The surface of the ribosomal silencing factor RsfS from Bacillota that this nanobody covers comprises the face of a β-sheet, an adjoining loop and a helical segment near the C-terminus. Aliphatic and aromatic side chains share it with a cluster of charged residues on the strands.

The target sequence is: MKETIDAQVKGILETLYDKKALNILAIPVGDKTVLADWFIVCSGRATPQVKALCDELEDKAAGFGLTLRRREGYAEARWIVLDYGDILVHIFHPEERQYYNMEHLWDTDNGTIRYSEQRDAELR

The starting nanobody sequence is: QVQLVESGGGLVQPGGRLRLSCAASGFTGGIAFAQWYRQSPGTERELVAAIIWSVGYSDYGDSVKGRFTISRDNAKTTVYLEMNSLKPEDTATYYCSAQRGGNTYWGRGTQVTVSS

Predicted structure:
């Protein structure tokens, strides 16, 4: 049985949030690129946390019905890409995220989930 | 002063191969993504392949998957499209694009014609 994409995206977002990732976004990109249907973007505070976020997600992803196809950038931990098929997860060091400004290219106001803001507002 | 210039297009027989190049001049690093698009007269521009520059992660449109390979060379600041097993339906003008600093840049295109 295939999990819906929304449930898989939510599982990833919760995992990253619970592991203290910064500035978590989910961006629907399927109409803009061949790379994926969703980009999930977050930051770690430093390279050890970038790796830890990646490790935690790899540990939890099977529970969402996701299989890792490819992983790039892990050793440098400046920009890690995790390929879960229709979902591409981007885990940045904060300097790399600011430098590339990638979400500006993909983030339209239609359908982007600003998860850190959403969850932080729920806890107030 | 930022320019993308495609080359390597031409006339080729079905089943043939071509390698397109896209030279990026005036860039001083910081390319986040690069892509190849194609367009035939009377159609909308089709995204063919994309690459995440820093890590080399790439993927393809269904119509070319398994036949085309996108790559890049950091030292030359150049994007490539290796096209194998070419078909008449691959006939198009091929454009490269790249994103840097939140901006999108386009090349002028190179013609690929697949015909016997």
């Amino acid at each position: 049985m295939k999990e819906t994409i929304d449930a898989q995206v939510k599982g990833i977002l919760e995992t990253l949030y619970d592991k203290k990732a910064l500035n978590i976004l989910a961006i629907p990109v399927g109409d803009k690129t061949v790379l994926a249907d969703w980009f999930i973007v977050c930051s770690g505070r430093a390279t050890p946390q970038v790796k830890a976020l990646c490790d935690e997600l790899e540990d939890k992803a099977a529970g969402f019905g996701l299989t890792l196809r490819r992983r790039e950038g892990y050793a440098e931990a400046r920009w890690i890409v995790l390929d879960y098929g229709d979902i591409l997860v981007h885990i940045f060091h904060p300097e790399e995220r600011q430098y590339y400004n990638m979400e500006h290219l993909w983030d339209t106001d239609n359908g982007t989930i600003r998860y850190s803001e959403q969850r932080d507002a729920e806890l107030r | 002063q930022v320019q993308l210039v495609e080359s390597g297009g031409g006339l080729v027989q079905p089943g043939g191969r071509l390698r397109l190049s896209c030279a990026a001049s005036g860039f001083t690093g910081g390319i986040a993504f690069a892509q190849w698009y194609r367009q035939s007269p009377g159609t909308e521009r089709e995204l063919v392949a994309a690459i995440i520059w820093s890590v080399g992660y790439s993927d393809y449109g269904d119509s070319v998957k398994g036949r085309f390979t996108i790559s890049r060379d950091n030292a030359k600041t150049t994007v490539y499209l290796e096209m194998n097993s070419l078909k008449p339906e691959d006939t198009a003008t091929y454009y490269c694009s790249a994103q840097r600093g939140g901006n999108t840049y386009w090349g002028r295109g190179t013609q690929v014609t697949v015909s016997s």

Residues are numbered sequentially along each chain, not by an antibody scheme. All structures are predicted, and every outcome comes from scoring their interfaces, not from measurement. Each mutant is made from, and compared with, the current lead, initially the starting nanobody.

The first mutant changes Gly29 to Lys, Ile52 to Pro and Tyr57 to His. Gly29 in CDR1 grazes target Tyr99. In CDR2, Ile52 rests on target Leu35, Trp79 and Val81, while Tyr57 lies across the sheet and hydrogen-bonds to target Asp83. Predicted affinity falls sharply, and no reliable binding mode emerges. Proline may distort CDR2, but the effects cannot be separated.

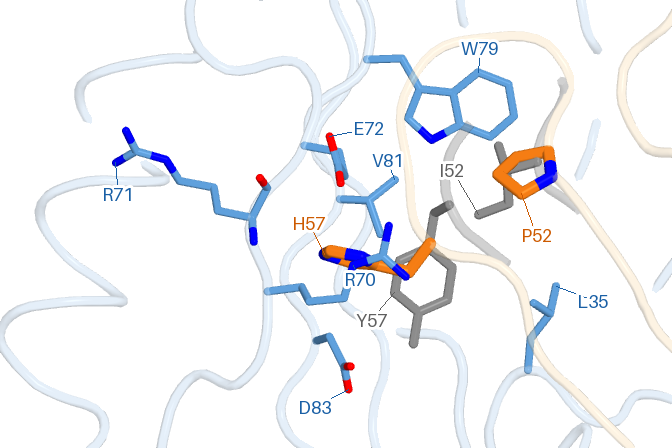
Tyr57 to His and Ile52 to Pro are overlaid on the earlier pose near target Leu35, Trp79 and Asp83, with old side chains gray, new ones orange and target residues blue. Throughout, dashed lines are the polar contacts of just the one model drawn; the discussion ignores those that don't recur across predictions.

In CDR3, Gln99, which touches Leu105 in the target's helical segment, is mutated to Asn. The mutant is superior by the score and becomes the current lead. Asn99 keeps that contact, while binder Ile52 loses target Leu35. The shorter amide may fit more easily, though the contacts do not explain the gain.

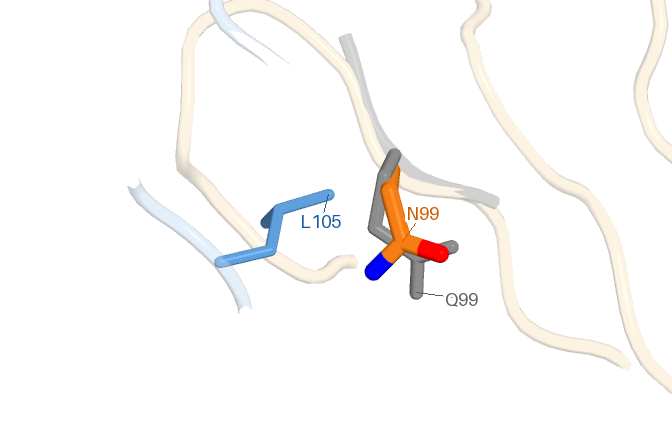
Gln99 to Asn is shown beside target Leu105.

Val55 to Asn alters a CDR2 residue lying against target Glu72. A much weaker binder is expected. Asn55 still meets that glutamate, and binder Ser54 gains target Trp79, so no lost contact accounts for the result. A small polar amide may shed water here without adequate compensation.

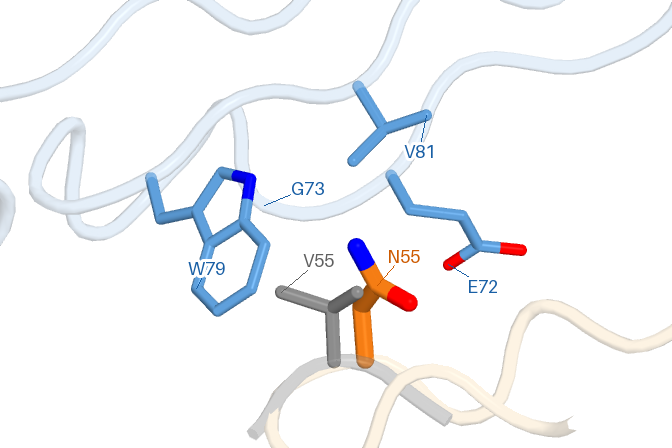
Val55 to Asn is shown with target Glu72, Trp79 and Val81.

Phe33 in CDR1 sits in a hydrophobic pocket formed by target Leu35, Phe39, Trp79, Met102, Leu105 and Trp106. When it is mutated to Val, predicted affinity falls steeply. Val33 reaches only target Trp106, although binder Ala32 gains target Met102. Valine is probably too short to fill the pocket.

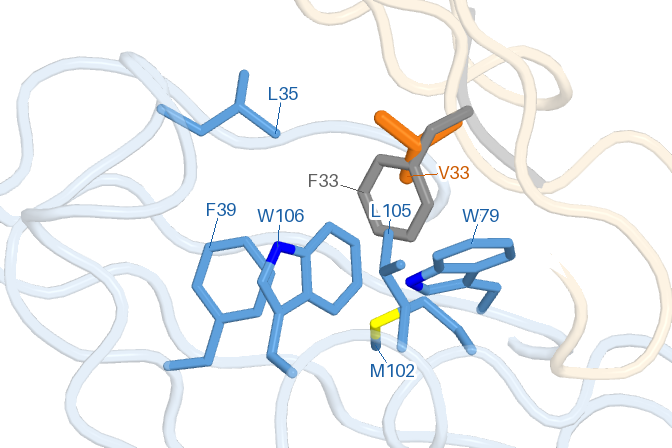
Phe33 to Val is shown among target Leu35, Phe39, Met102 and Trp106.

Phe33 to Gln replaces the same pocket-filling ring with a flexible amide. This mutant is far inferior by the score. Gln33 merely brushes target Leu105 and Trp106, and binder Ile52 loses target Val81. Length without hydrophobic character appears insufficient here.

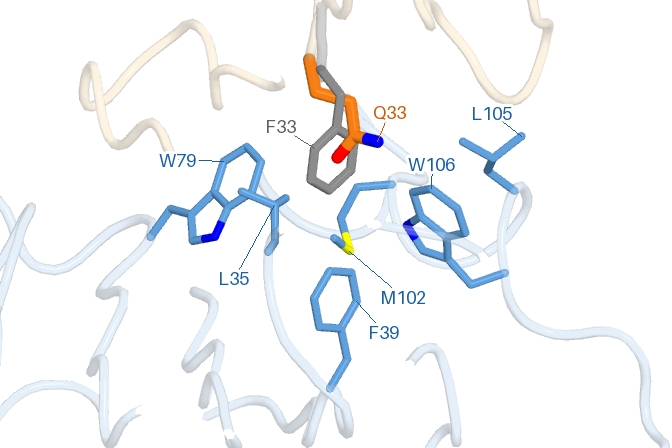
Phe33 to Gln is shown with target Phe39, Met102, Leu105 and Trp106.

Ser58 in CDR2, whose backbone hydrogen-bonds to target Arg70, is mutated to Val. Predicted affinity drops by a wide margin. The backbone bond survives, but binder Phe33 loses target Phe39, and binder Asp59 loses a salt bridge to target Arg70. The β-branched side chain may shift the way the binder sits.

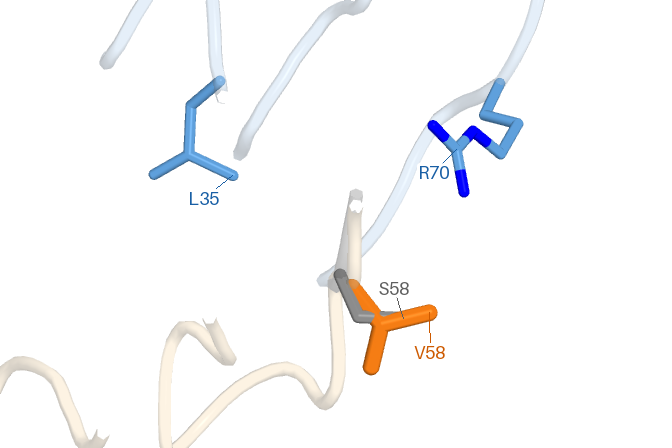
Ser58 to Val is shown near target Leu35 and Arg70.

The next mutant combines Ser54 to Asp, Asn99 to Asp and Gly102 to Ala. Ser54 skims target Trp79 and Tyr100, Asn99 meets target Leu105, and Gly102 lightly touches the helical segment. The combination is inferior by the score. Asp54 hydrogen-bonds to target Tyr100, Asp99 retains the leucine contact, and Ala102 meets target His104. However, Asp54 also approaches target Glu96, and repulsion between these carboxylates is one possible cause.

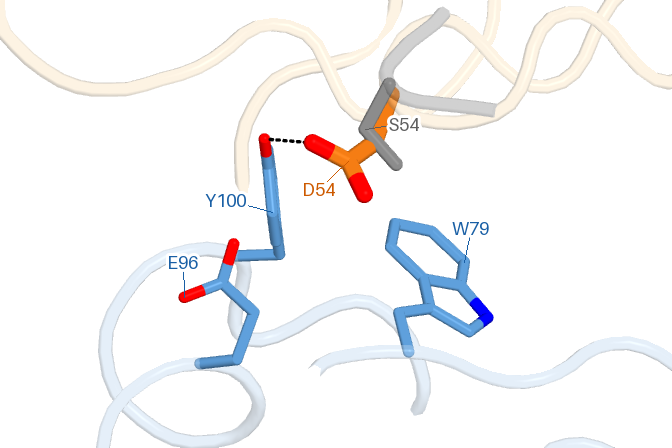
Ser54 to Asp is shown with target Trp79, Glu96 and Tyr100.

Tyr57 to Met replaces a ring that touches target Leu35, Glu72, Val81 and Leu88 and, in the current lead, hydrogen-bonds to target Arg70 and Asp83. Predicted affinity rises, and the mutation is carried forward. Met57 lies along target Arg70, Glu72, Val81 and Asp83 without those hydrogen bonds. Binder Ile52 regains target Leu35, binder Ser54 meets target Trp79, and binder Asp59 forms a salt bridge with target Arg69. A slimmer, flexible side chain plausibly lets its neighbours settle closer.

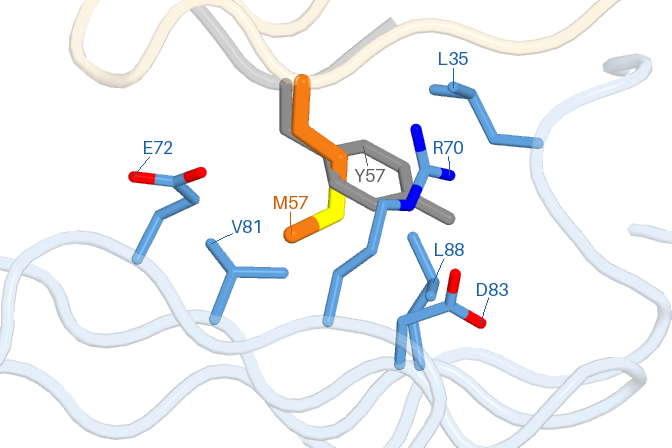
Tyr57 to Met is shown against target Arg70, Glu72, Val81 and Asp83.

Gly30 to Ala, Ile52 to Leu and Asp59 to Gly are introduced together. The Gly30 backbone hydrogen-bonds to target Tyr99, Ile52 contacts target Leu35, Trp79 and Val81, and Asp59 pairs with target Arg69 and Arg70. The mutant is expected to be a weaker binder. Ala30 adds contact with target Tyr100, and Leu52 exchanges target Trp79 for His90. Gly59 cannot form salt bridges, and binder Phe33 loses target Leu35 and Phe39. These losses may outweigh new hydrogen bonds from binder Gln35 to the target loop, although no mutation is isolated.

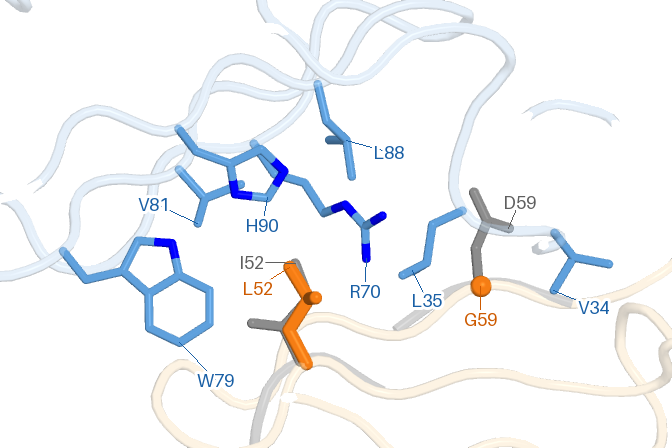
Ile52 to Leu and Asp59 to Gly are shown with target Leu35, Arg70, Trp79 and His90.

Another mutant carries Val55 to Gln, Met57 to Arg and Gly102 to Leu. Val55 adjoins target Glu72, Met57 covers the sheet, and Gly102 skirts the helical segment. It proves far inferior by the score, and the complex cannot be modelled with confidence. Placing arginine near target Arg70 could be unfavourable, but this remains conjecture.

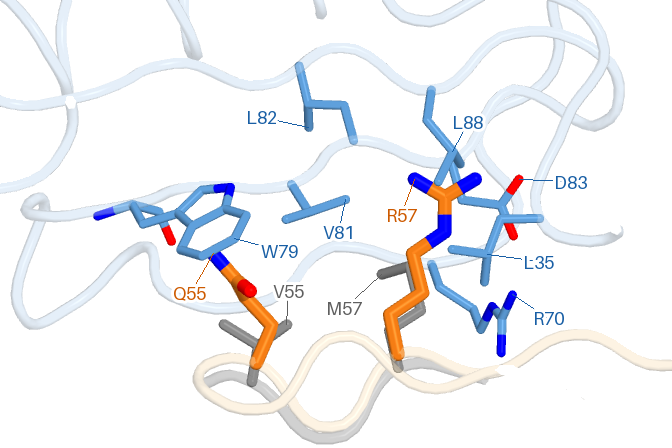
Met57 to Arg and Val55 to Gln are overlaid on the earlier pose near target Arg70, Trp79 and Asp83.

Ala32 in CDR1, which leans on target Tyr100, is mutated to Ile. Predicted affinity is essentially unchanged, and the current lead keeps alanine. Ile32 additionally reaches target Met102, suggesting that there is room for bulk here but little reward for it.

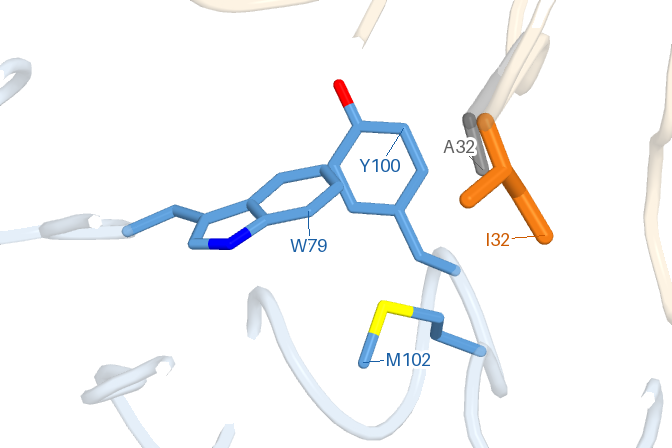
Ala32 to Ile is shown with target Trp79, Tyr100 and Met102.

Phe33 to Val is next combined with Ile52 to Met and Gly102 to Phe. The original residues respectively fill the hydrophobic pocket, cover target Leu35, Trp79 and Val81, and graze the helical segment. Predicted affinity falls heavily, and no dependable pose is found. The valine, already costly alone, is a likely contributor.

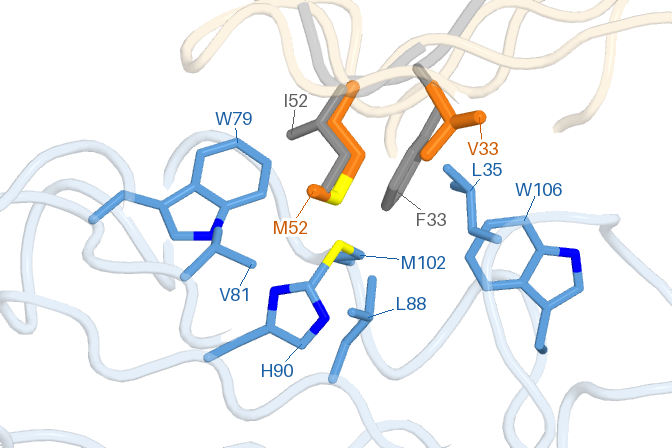
Ile52 to Met and Phe33 to Val are shown with target Leu35, Trp79, Val81 and Trp106.

Ala50 to Leu enlarges a CDR2 residue facing target Leu35. The mutant is expected to bind much more weakly. Leu50 keeps that contact, but binder Phe33 loses target Leu35 and Phe39, and binder Asp59 loses its salt bridge to target Arg69. The extra volume probably wedges the surfaces apart.

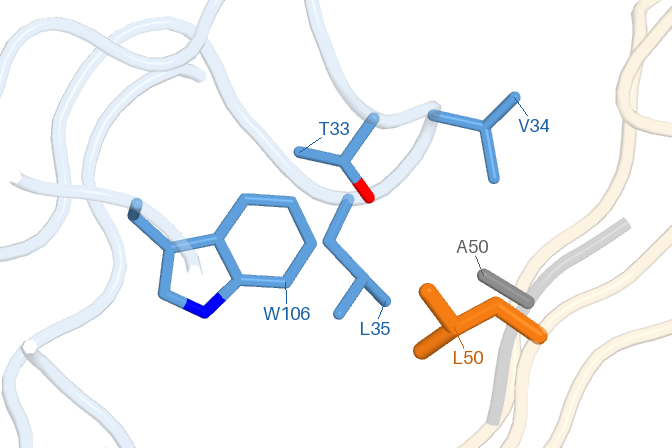
Ala50 to Leu is shown beside target Thr33, Val34, Leu35 and Trp106.

A further mutant changes Phe33 to Ile, Val55 to His and Thr104 to Glu. Phe33 occupies the pocket, Val55 touches target Glu72, and Thr104 in CDR3 just reaches target Leu105. It is superior by the score and becomes the current lead. Ile33 holds target Leu35, Phe39, Met102 and Trp106, while Glu104 rests against target Leu105. His55 extends onto target Val81 and Trp79, hydrogen-bonding to the latter's backbone. Binder Gln35 also gains hydrogen bonds to target Thr33 and the backbone of target Lys32. Isoleucine seems to have the reach that valine lacks, but the gain belongs to the set as a whole.

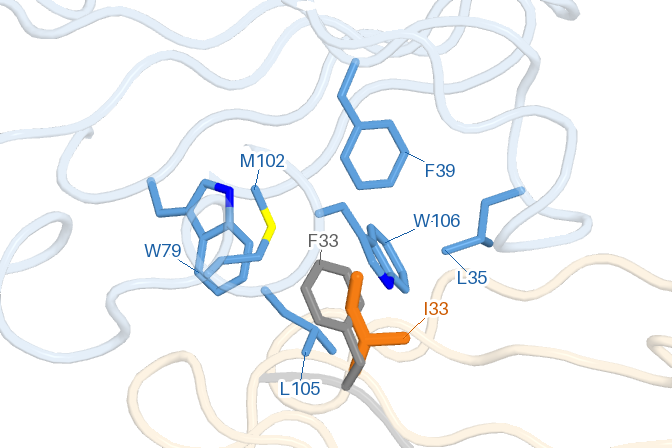
Phe33 to Ile is shown among target Leu35, Phe39, Met102 and Trp106.

His55, which touches target Glu72, Trp79 and Val81 and bonds to the tryptophan's backbone, is mutated to Leu. The two designs are about level by the score, so histidine stays. Leu55 covers the same residues without the hydrogen bond, which suggests that nonpolar coverage can substitute for it.

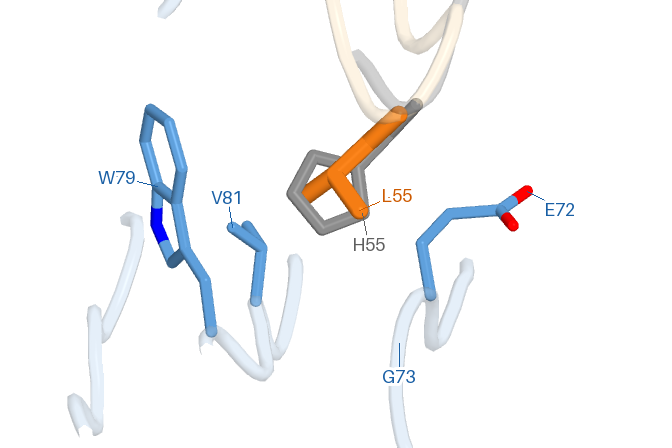
His55 to Leu is shown with target Glu72, Trp79 and Val81.

Asp59 to Trp replaces a residue that touches target Val34 and Leu35 and pairs with target Arg69. Predicted affinity falls sharply. Trp59 contacts target Leu35 and Leu88, but the salt bridge disappears, and binder Gln35 loses contacts with target Lys32, Thr33 and Trp106. Both the lost charge and the added bulk may contribute.

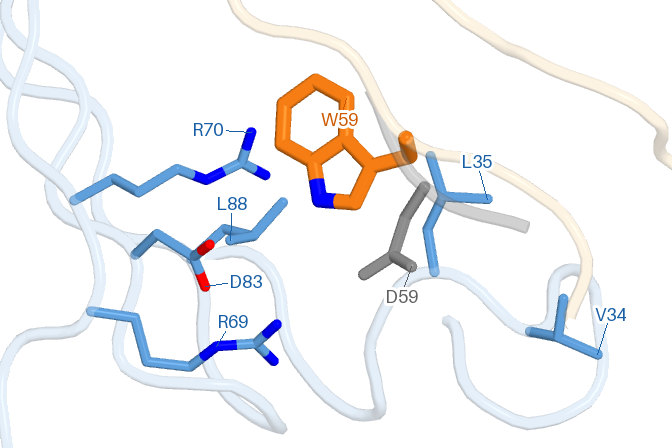
Asp59 to Trp is shown with target Val34, Leu35, Arg69 and Leu88.

The best design overall carries Phe33 to Ile, Val55 to His, Tyr57 to Met, Gln99 to Asn and Thr104 to Glu, and is expected to be a far stronger binder than the starting nanobody. Its interface is predicted with confidence and includes hydrogen bonds from binder Asn99 to the backbone of target Met102, and from the backbone of binder Gly101 to target Tyr100 and Asn101.

Its sequence is: QVQLVESGGGLVQPGGRLRLSCAASGFTGGIAIAQWYRQSPGTERELVAAIIWSHGMSDYGDSVKGRFTISRDNAKTTVYLEMNSLKPEDTATYYCSANRGGNEYWGRGTQVTVSS

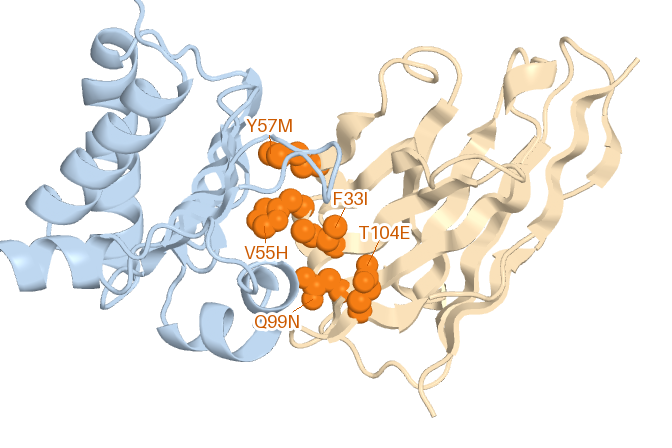
The whole final complex is shown with the target pale blue, the binder pale orange and side chains that differ from the start as orange spheres.

Against RsfS, the predictions favour a hydrophobic centre built on binder positions 33, 50 and 52. Position 33 needs a nonpolar side chain, Phe or Ile, large enough to reach target Phe39 and Met102, while a small Ala50 and an aliphatic Ile52 cover target Leu35. Along the sheet, the preference is for His or Leu at binder position 55, flexible Met over Tyr at 57, and Asp at 59 opposite target Arg69. Against the helical segment, Asn is preferred to Gln at binder position 99. The predictions disfavour Val or Gln at binder position 33, Asn at 55, Val at 58 and bulky residues at 50 or 59. Less certainly, they also argue against an acidic residue near target Glu96.